# A minibinder against a mosquito salivary lectin

The target was a salivary C-type lectin from the Culex pipiens complex, possibly a single domain of that protein. Its binding site consisted mostly of loops, with a short stretch of helix at one side.

Target sequence: MFSKTVIGLVSFAVLCSLSGVQSDRPRYILQNTKVTYFEALRNCNDLGLQLASVNNAQDNTLLKAAIGTQTGPWWSAGTDLGDEMKWMWITSKNPFGYTNWAPGQPENADTNENCLIVGFPVGQGETRWKDEPCGTKYKYICEPKSEQRPNRAG

The starting binder had 81 residues and three helices: SEEDRKELEETMKLIAKALKKALELKERYEAEGGKLPKSDPEYVKIMKFIKEKKKKFKKLAKKLKVTLKETVELEDKYYNQ

The two are predicted to dock like this:
């Protein structure tokens, strides 16, 4: 029997009916203000979100859909601030598995303060990655916190 | 100890200040249509200073069991001063 599923569907439908608003949550939410990596972390959190991660090819497909024809770059949650050349997502504390580095990236062993942008080289709909000094000001991408995201096959 | 914590924070303050100088130098080159060469004497000096201070910071952070999240919060605090 699908009682749990039915209960979930009824609750969702009732909430949407009562509010008059469909409660869809996009995976990637673009923010147009140019800020440092640190400000991006805070700004996403202030919205009840987190700075975005891209953990697999399906995530990248969703990112491409959210970006459409827009051009980067945008901050993501990726950083090697904790240990030189050990890239991780600060939001999940997971080291990188999936990567989508632009050709020749990451370019920098000498600067110990690198954070990840997506959308390099600059071009419509680009999602590939580059390392940048974390103090550089870029647009940024938020995502729902992981406990609030739909469960998806990885 | 509290002395170690104060030293940790002072070290991060120095790192953040030097990182700002490195970024300003990079932006100066880019404003002229160029790219900061890694051999630039001012850049080399700044990066050497950062490397020395990060070595000190890492030692203190290990002693005090400072996490990556706390490190980022400290850098944020002093980068925006």
């Amino acid at each position: 029997m699908f009682s749990k599923t039915v209960i979930g569907l009824v609750s969702f439908a009732v909430l949407c009916s009562l509010s008059g608003v469909q409660s869809d949550r996009p995976r990637y939410i673009l923010q147009n203000t140019k800020v440092t990596y640190f400000e991006a972390l805070r700004n996403c959190n202030d919205l009840g979100l987190q700075l975005a991660s891209v953990n697999n090819a399906q995530d990248n497909t969703l990112l491409k859909a959210a970006i459409g024809t827009q051009t980067g770059p945008w901050w993501s949650a990726g950083t090697d601030l904790g240990d030189e050349m050990k890239w991780m997502w600060i939001t999940s504390k997971n080291p990188f598995g999936y990567t989508n580095w632009a050709p020749g990236q990451p370019e920098n062993a000498d600067t110990n303060e690198n954070c990840l942008i997506v959308g390099f080289p600059v071009g419509q709909g680009e999602t590939r990655w580059k390392d940048e000094p974390c103090g550089t000001k870029y647009k940024y991408i938020c995502e729902p916190k992981s406990e609030q995201r739909p469960n998806r096959a990885g | 100890s509290e002395e170690d914590r104060k030293e940790l924070e002072e070290t991060m303050k120095l790192i953040a200040k030097a990182l700002k100088k490195a970024l300003e130098l990079k932006e100066r080159y880019e404003a002229e249509g160029g790219k900061l060469p890694k051999s630039d004497p001012e850049y080399v000096k700044i990066m050497k200073f950062i490397k020395e201070k990060k070595k000190k910071f890492k030692k203190l952070a290990k002693k005090l069991k400072v996490t990556l999240k706390e490190t980022v919060e400290l850098e944020d605090k002093y980068y925006n001063q």

The target's helix contributed F38 and R42. Nearby loops carried the hydrophobic L81 and I90, a polar run from E107 to E113, and a patch formed by P133 and G135. All structures and binding outcomes described here came from a prediction model, not from measurement.

## Contacts across the three helices

The first candidate combined L23F and K35E. Binder L23, in helix 1, had rested against target P133 and G135, while loop residue K35 had no stable contact. The pair greatly weakened predicted binding, leaving no reliable pose. A phenyl ring may have been too bulky there, although the charge reversal could also have contributed.

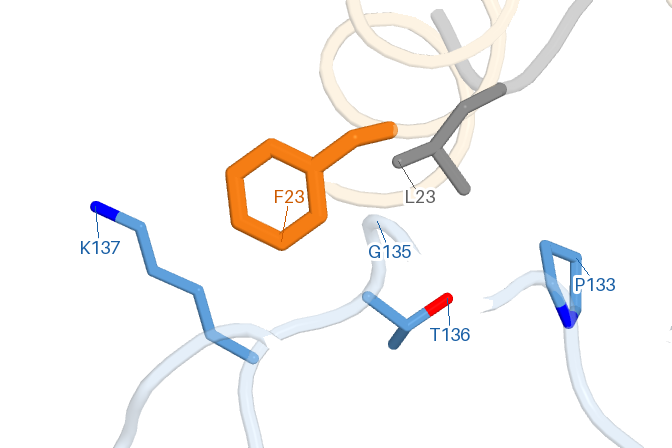
L23F near target P133 and G135, with the old side chain gray, the new one orange and target residues blue. Dashes in these pictures mark polar contacts in a single prediction; some don't hold up in repeat predictions, and the text doesn't count them.

Next came K54I, V72L and E75S. Binder K54, in helix 2, had touched target N112 and formed a salt bridge with E113. In helix 3, V72 had met target F38 and I90, and E75 had lain against F38, near the like-charged E113. Built from the starting design, this variant was by far the weaker predicted binder. It could not be placed confidently, and no single mutation could be blamed.

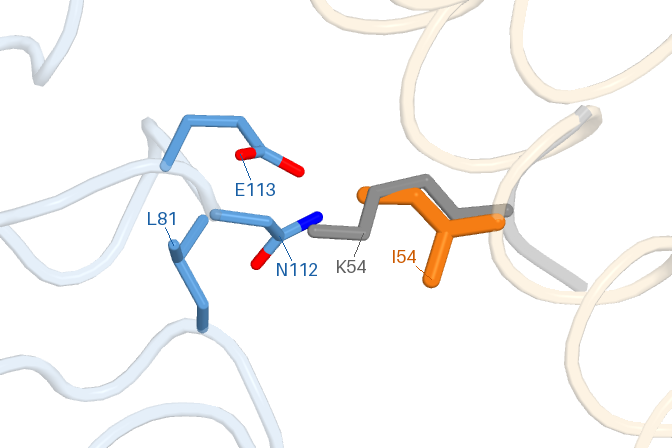
K54I, overlaid on the earlier pose, near target L81, N112 and E113.

D76L replaced a helix 3 aspartate that touched target F38 and formed a salt bridge with R42. In the model this was a large loss for binding, with no dependable pose. Leucine cannot pair with arginine's charge, which suggested that the salt bridge mattered.

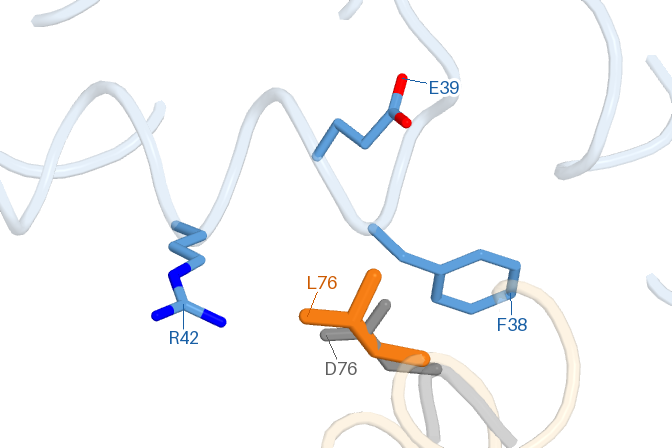
D76L beside target F38, E39 and R42.

## The polar loops and their neighbours

M47Q changed a helix 2 methionine that leaned on target T111. Given this mutation, the model expected much improved binding. Q47 hydrogen-bonded to target T111 and N112, so an amide probably suited this polar loop better than a hydrophobic chain. Binder Y43 also gained a hydrogen bond to target N112, and binder K38 a salt bridge to E107, although K54 lost its bridge to E113. This became the best design so far.

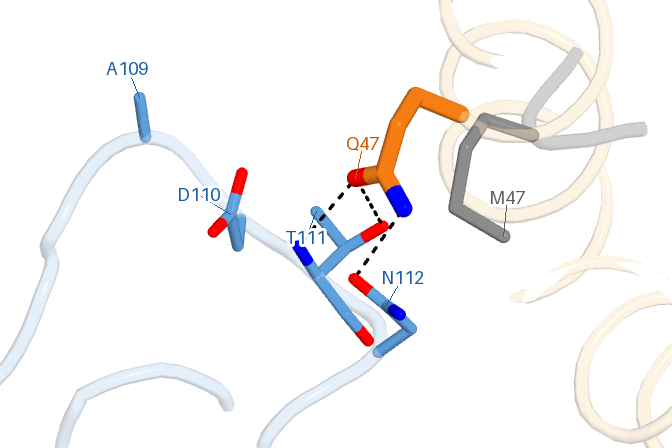
M47Q beside target D110, T111 and N112.

K26A and V72L were then tested together. Binder K26, in helix 1, had formed a salt bridge with target E132, and V72 had sat among target F38, L81 and I90. The mutations sharply weakened predicted binding, and the pose became uncertain. Either the missing charge or crowding by leucine could have been responsible.

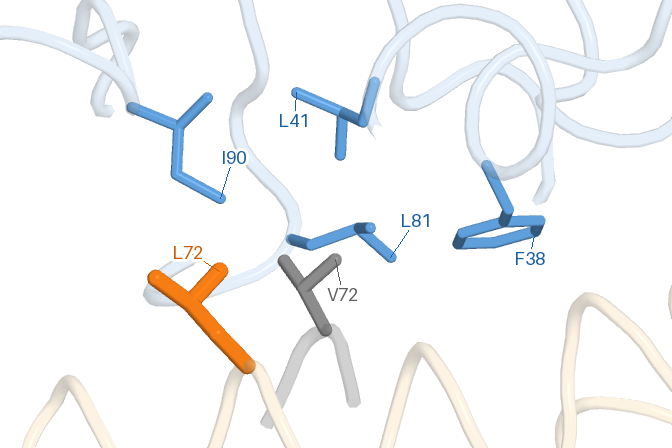
V72L, overlaid on the earlier pose, among target F38, L81 and I90.

The next candidate carried K54R and D76E, both preserving charge. Binder K54 had by now paired with target E84 and hydrogen-bonded to N114 and the T111 backbone, while D76 still met F38 and R42. Compared with the M47Q design, this was the stronger predicted binder, and both mutations were carried forward. R54 kept the hydrogen bonds but not the salt bridge, E76 kept the aspartate's partners, and binder K58 came to rest against target D83. These small shifts did not clearly explain the gain.

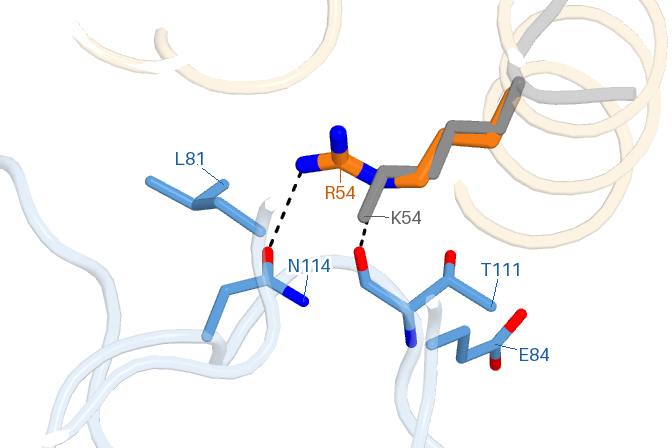
K54R near target E84, T111 and N114.

## Helix 3 and the loop around target L81

V72G, E76R and Y79A all altered helix 3. The original side chains had met, respectively, the target's F38–L81–I90 cluster, its F38 and R42, and its G135. The combination was a heavy loss for modelled binding and gave no trustworthy pose. It removed hydrophobic bulk and put a positive charge opposite target R42, either of which might have sufficed.

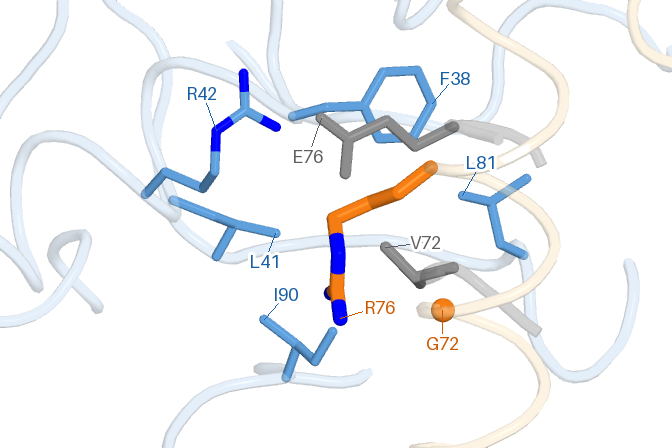
V72G and E76R, overlaid on the earlier pose, near target F38, R42, L81 and I90.

Y79K changed only the tyrosine that lay over target G135. The model expected greatly diminished binding and found no convincing pose. Glycine leaves the backbone exposed, and a flat ring probably covered it better than a flexible, charged chain.

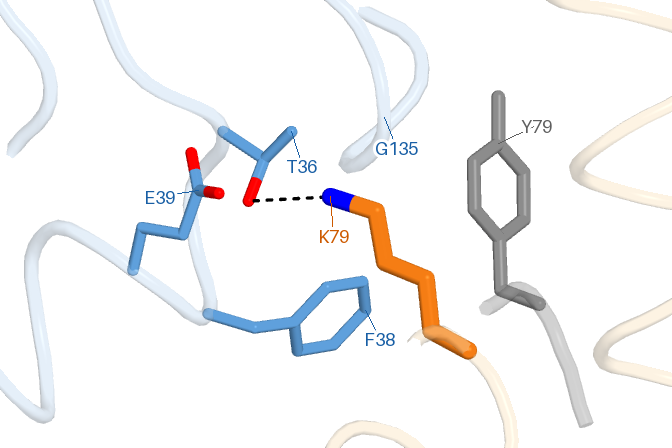
Y79K near target F38, E39 and G135.

K58P replaced a helix 2 lysine that touched target D83 and formed a salt bridge with it. Predicted binding weakened greatly. P58 still touched D83, but the bridge was gone, and binder L68 left target L81. The lost charge or proline's strain on the helix may have been costly in this particular sequence.

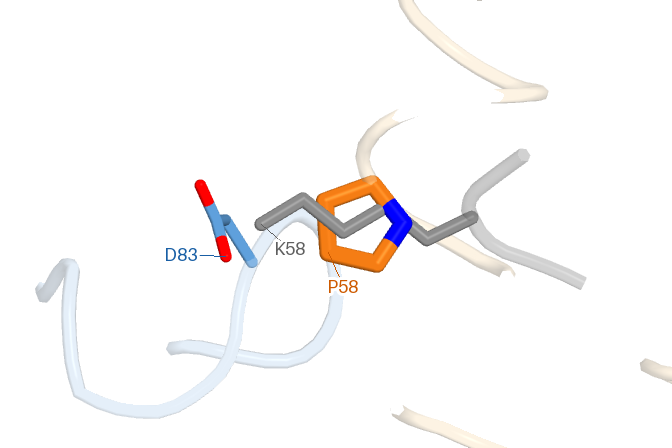
K58P beside target D83.

Y79F removed the hydroxyl from the ring over target G135. The variant was predicted to be neither clearly stronger nor weaker, and tyrosine was retained. F79 kept the contact despite small shifts elsewhere, suggesting that the ring mattered more than the hydroxyl.

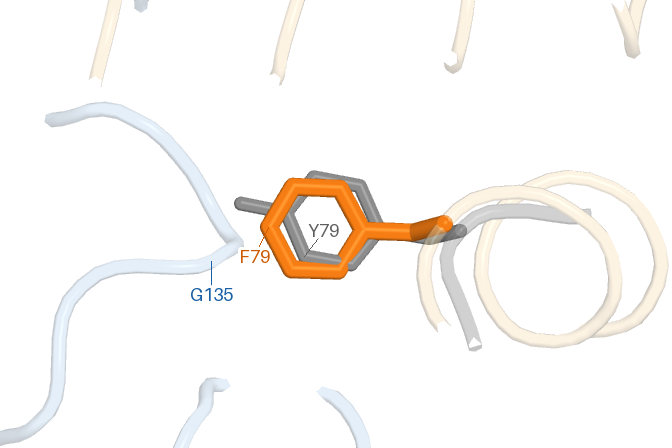
Y79F beside target G135.

A31K, at a helix 1 position with no stable target contact, was combined with K58P, at the lysine paired with target D83. This was a large loss for predicted binding. K31 found no partner, and P58 again touched D83 without a salt bridge. Since K58P alone had fared similarly, it was the likelier cause.

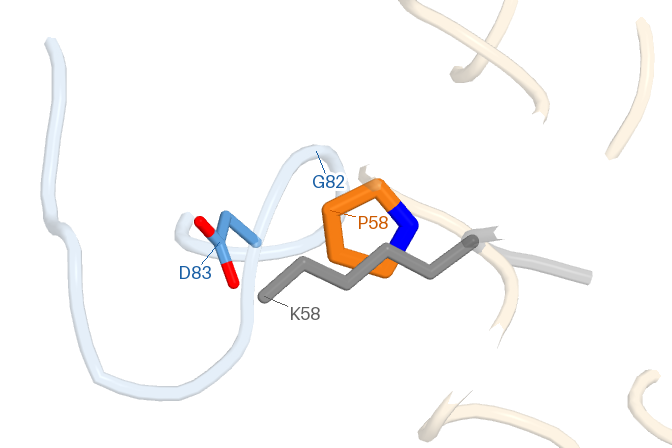
K58P near target G82 and D83.

T71I changed a helix 3 threonine that only grazed target L81. The model expected essentially unaltered binding, and the mutation was not kept. I71 made fuller contact with L81, but that extra hydrophobic contact apparently added little.

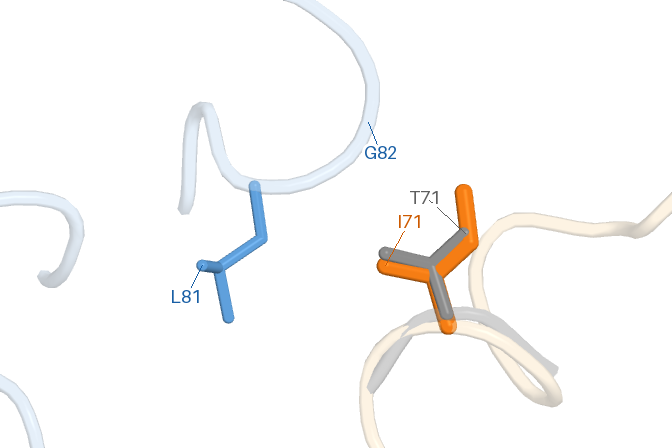
T71I near target L81 and G82.

E75F and Y79F came next. Binder E75 had lain against target F38 and L81, and Y79 against G135. Together they weakened predicted binding. F75 kept the same partners, F79 added target F38, and binder R54 reached the backbone of target D80 and L81. However, binder K38 lost its bridge to target E107, and Q47 its hydrogen bond to D110. Because Y79F alone was neutral, the cost probably arose from E75F in this setting or from the pairing.

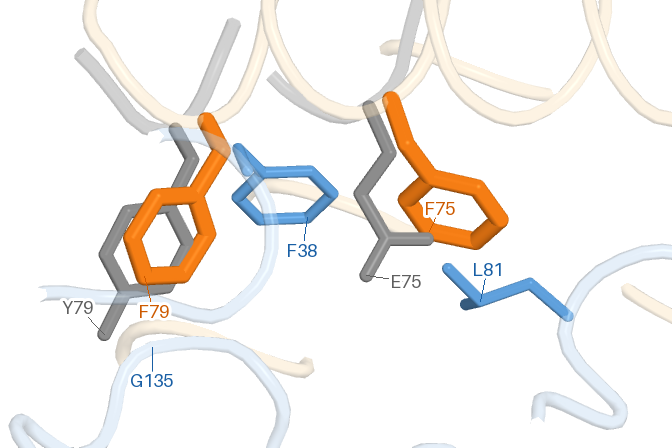
E75F and Y79F near target F38, L81 and G135.

## Helices 1 and 2 along the target loops

L19M and L23E replaced helix 1 leucines, the first touching target N112 and the second P133 and G135. This variant was the weaker predicted binder. M19 moved to target C134, while E23 left P133 and hydrogen-bonded to T136. Binder K26 lost its bridge to target E132, and K38 and Y43 lost their bonds to D110. The new contacts apparently did not compensate.

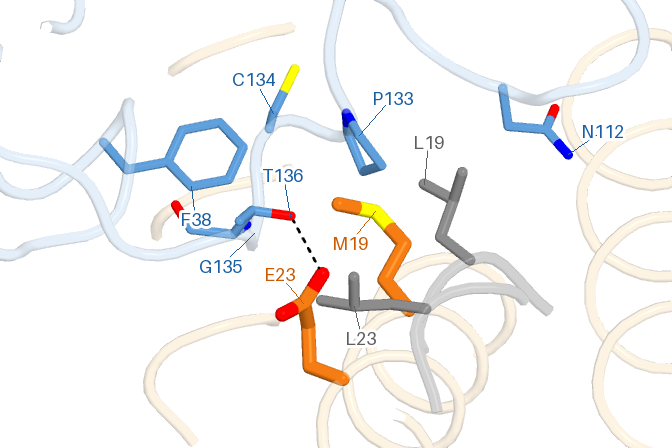
L19M and L23E near target N112, P133, C134, G135 and T136.

L19I and K51R were conservative changes to binder residues touching target N112 and T111, respectively. They were a large loss for modelled binding. Both new side chains kept those partners, but binder L23 left target G135, K26 left E132, and Y43 lost its hydrogen bond to N112. A small displacement of helix 1 was possible, though neither mutation was tested alone.

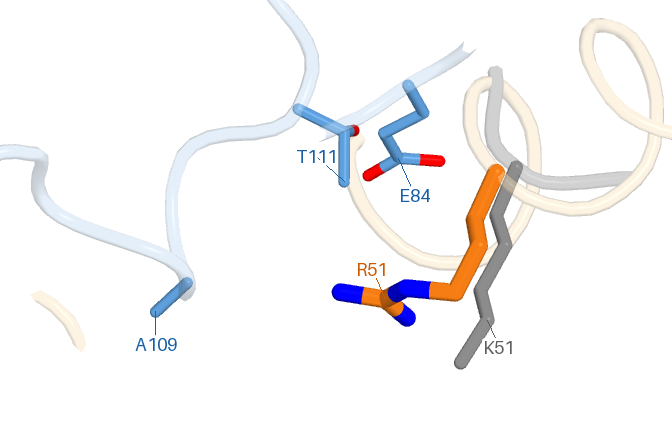
K51R near target E84, A109 and T111.

Another candidate joined L19S, K58P and E75F. Binder L19 had touched target N112, K58 had paired with D83, and E75 had met F38 and L81. Given these mutations, the model expected improved binding, and all three were kept. S19 only brushed N112, P58 rested on D83, and F75 lay against F38 and L81. Binder R54 gave up target N114 but gained a salt bridge and a backbone hydrogen bond to D80, which may have offset the lost K58 bridge. K58P and E75F had both appeared in weaker candidates, so their effects evidently depended on context, and the contacts did not establish why.

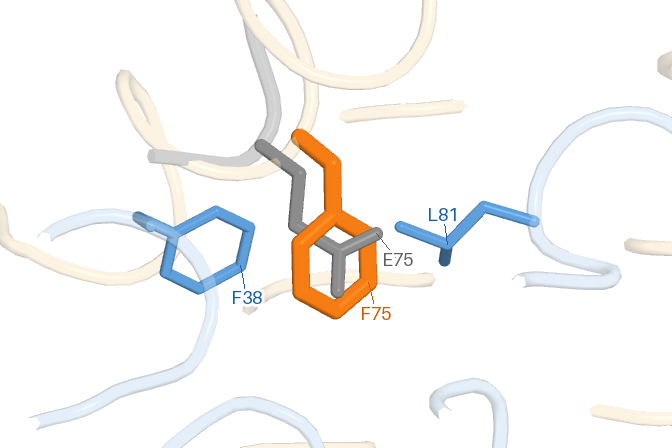
E75F beside target F38 and L81.

## What this target wants

The best design overall carried L19S, M47Q, K54R, K58P, E75F and D76E. It had a confidently modelled interface and was predicted to bind far better than the start.

Its sequence: SEEDRKELEETMKLIAKASKKALELKERYEAEGGKLPKSDPEYVKIQKFIKEKRKKFPKLAKKLKVTLKETVELFEKYYNQ

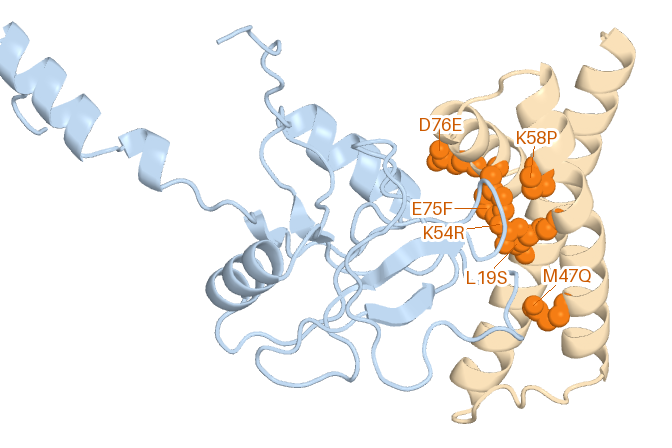
The final complex, with the target pale blue, the binder pale orange and the mutated side chains as orange spheres.

The predictions favored polar partners for the target's D110–N112 loop. Glutamine at binder position 47 gave the only gain traced to a single mutation, and it was supported by binder Y43 and K38. They also favored complementary charges: an acid at binder position 76 facing target R42, and basic residues at 26, 38 and 54 facing target E132, E107 and D80, respectively.

Binder L68, V72 and F75 covered the hydrophobic patch formed by target F38, L81, M88 and I90. Around target P133 and G135, the predictions favored leucine at binder position 23 and an aromatic ring, tyrosine or phenylalanine, at 79.

The clearest changes to avoid were leucine at 76 and lysine at 79. Replacing L23 or V72 also accompanied predicted losses, though always alongside other mutations. Proline at 58 and phenylalanine at 75 were favored only together and with serine at 19, so the predictions supported carrying those three as a set.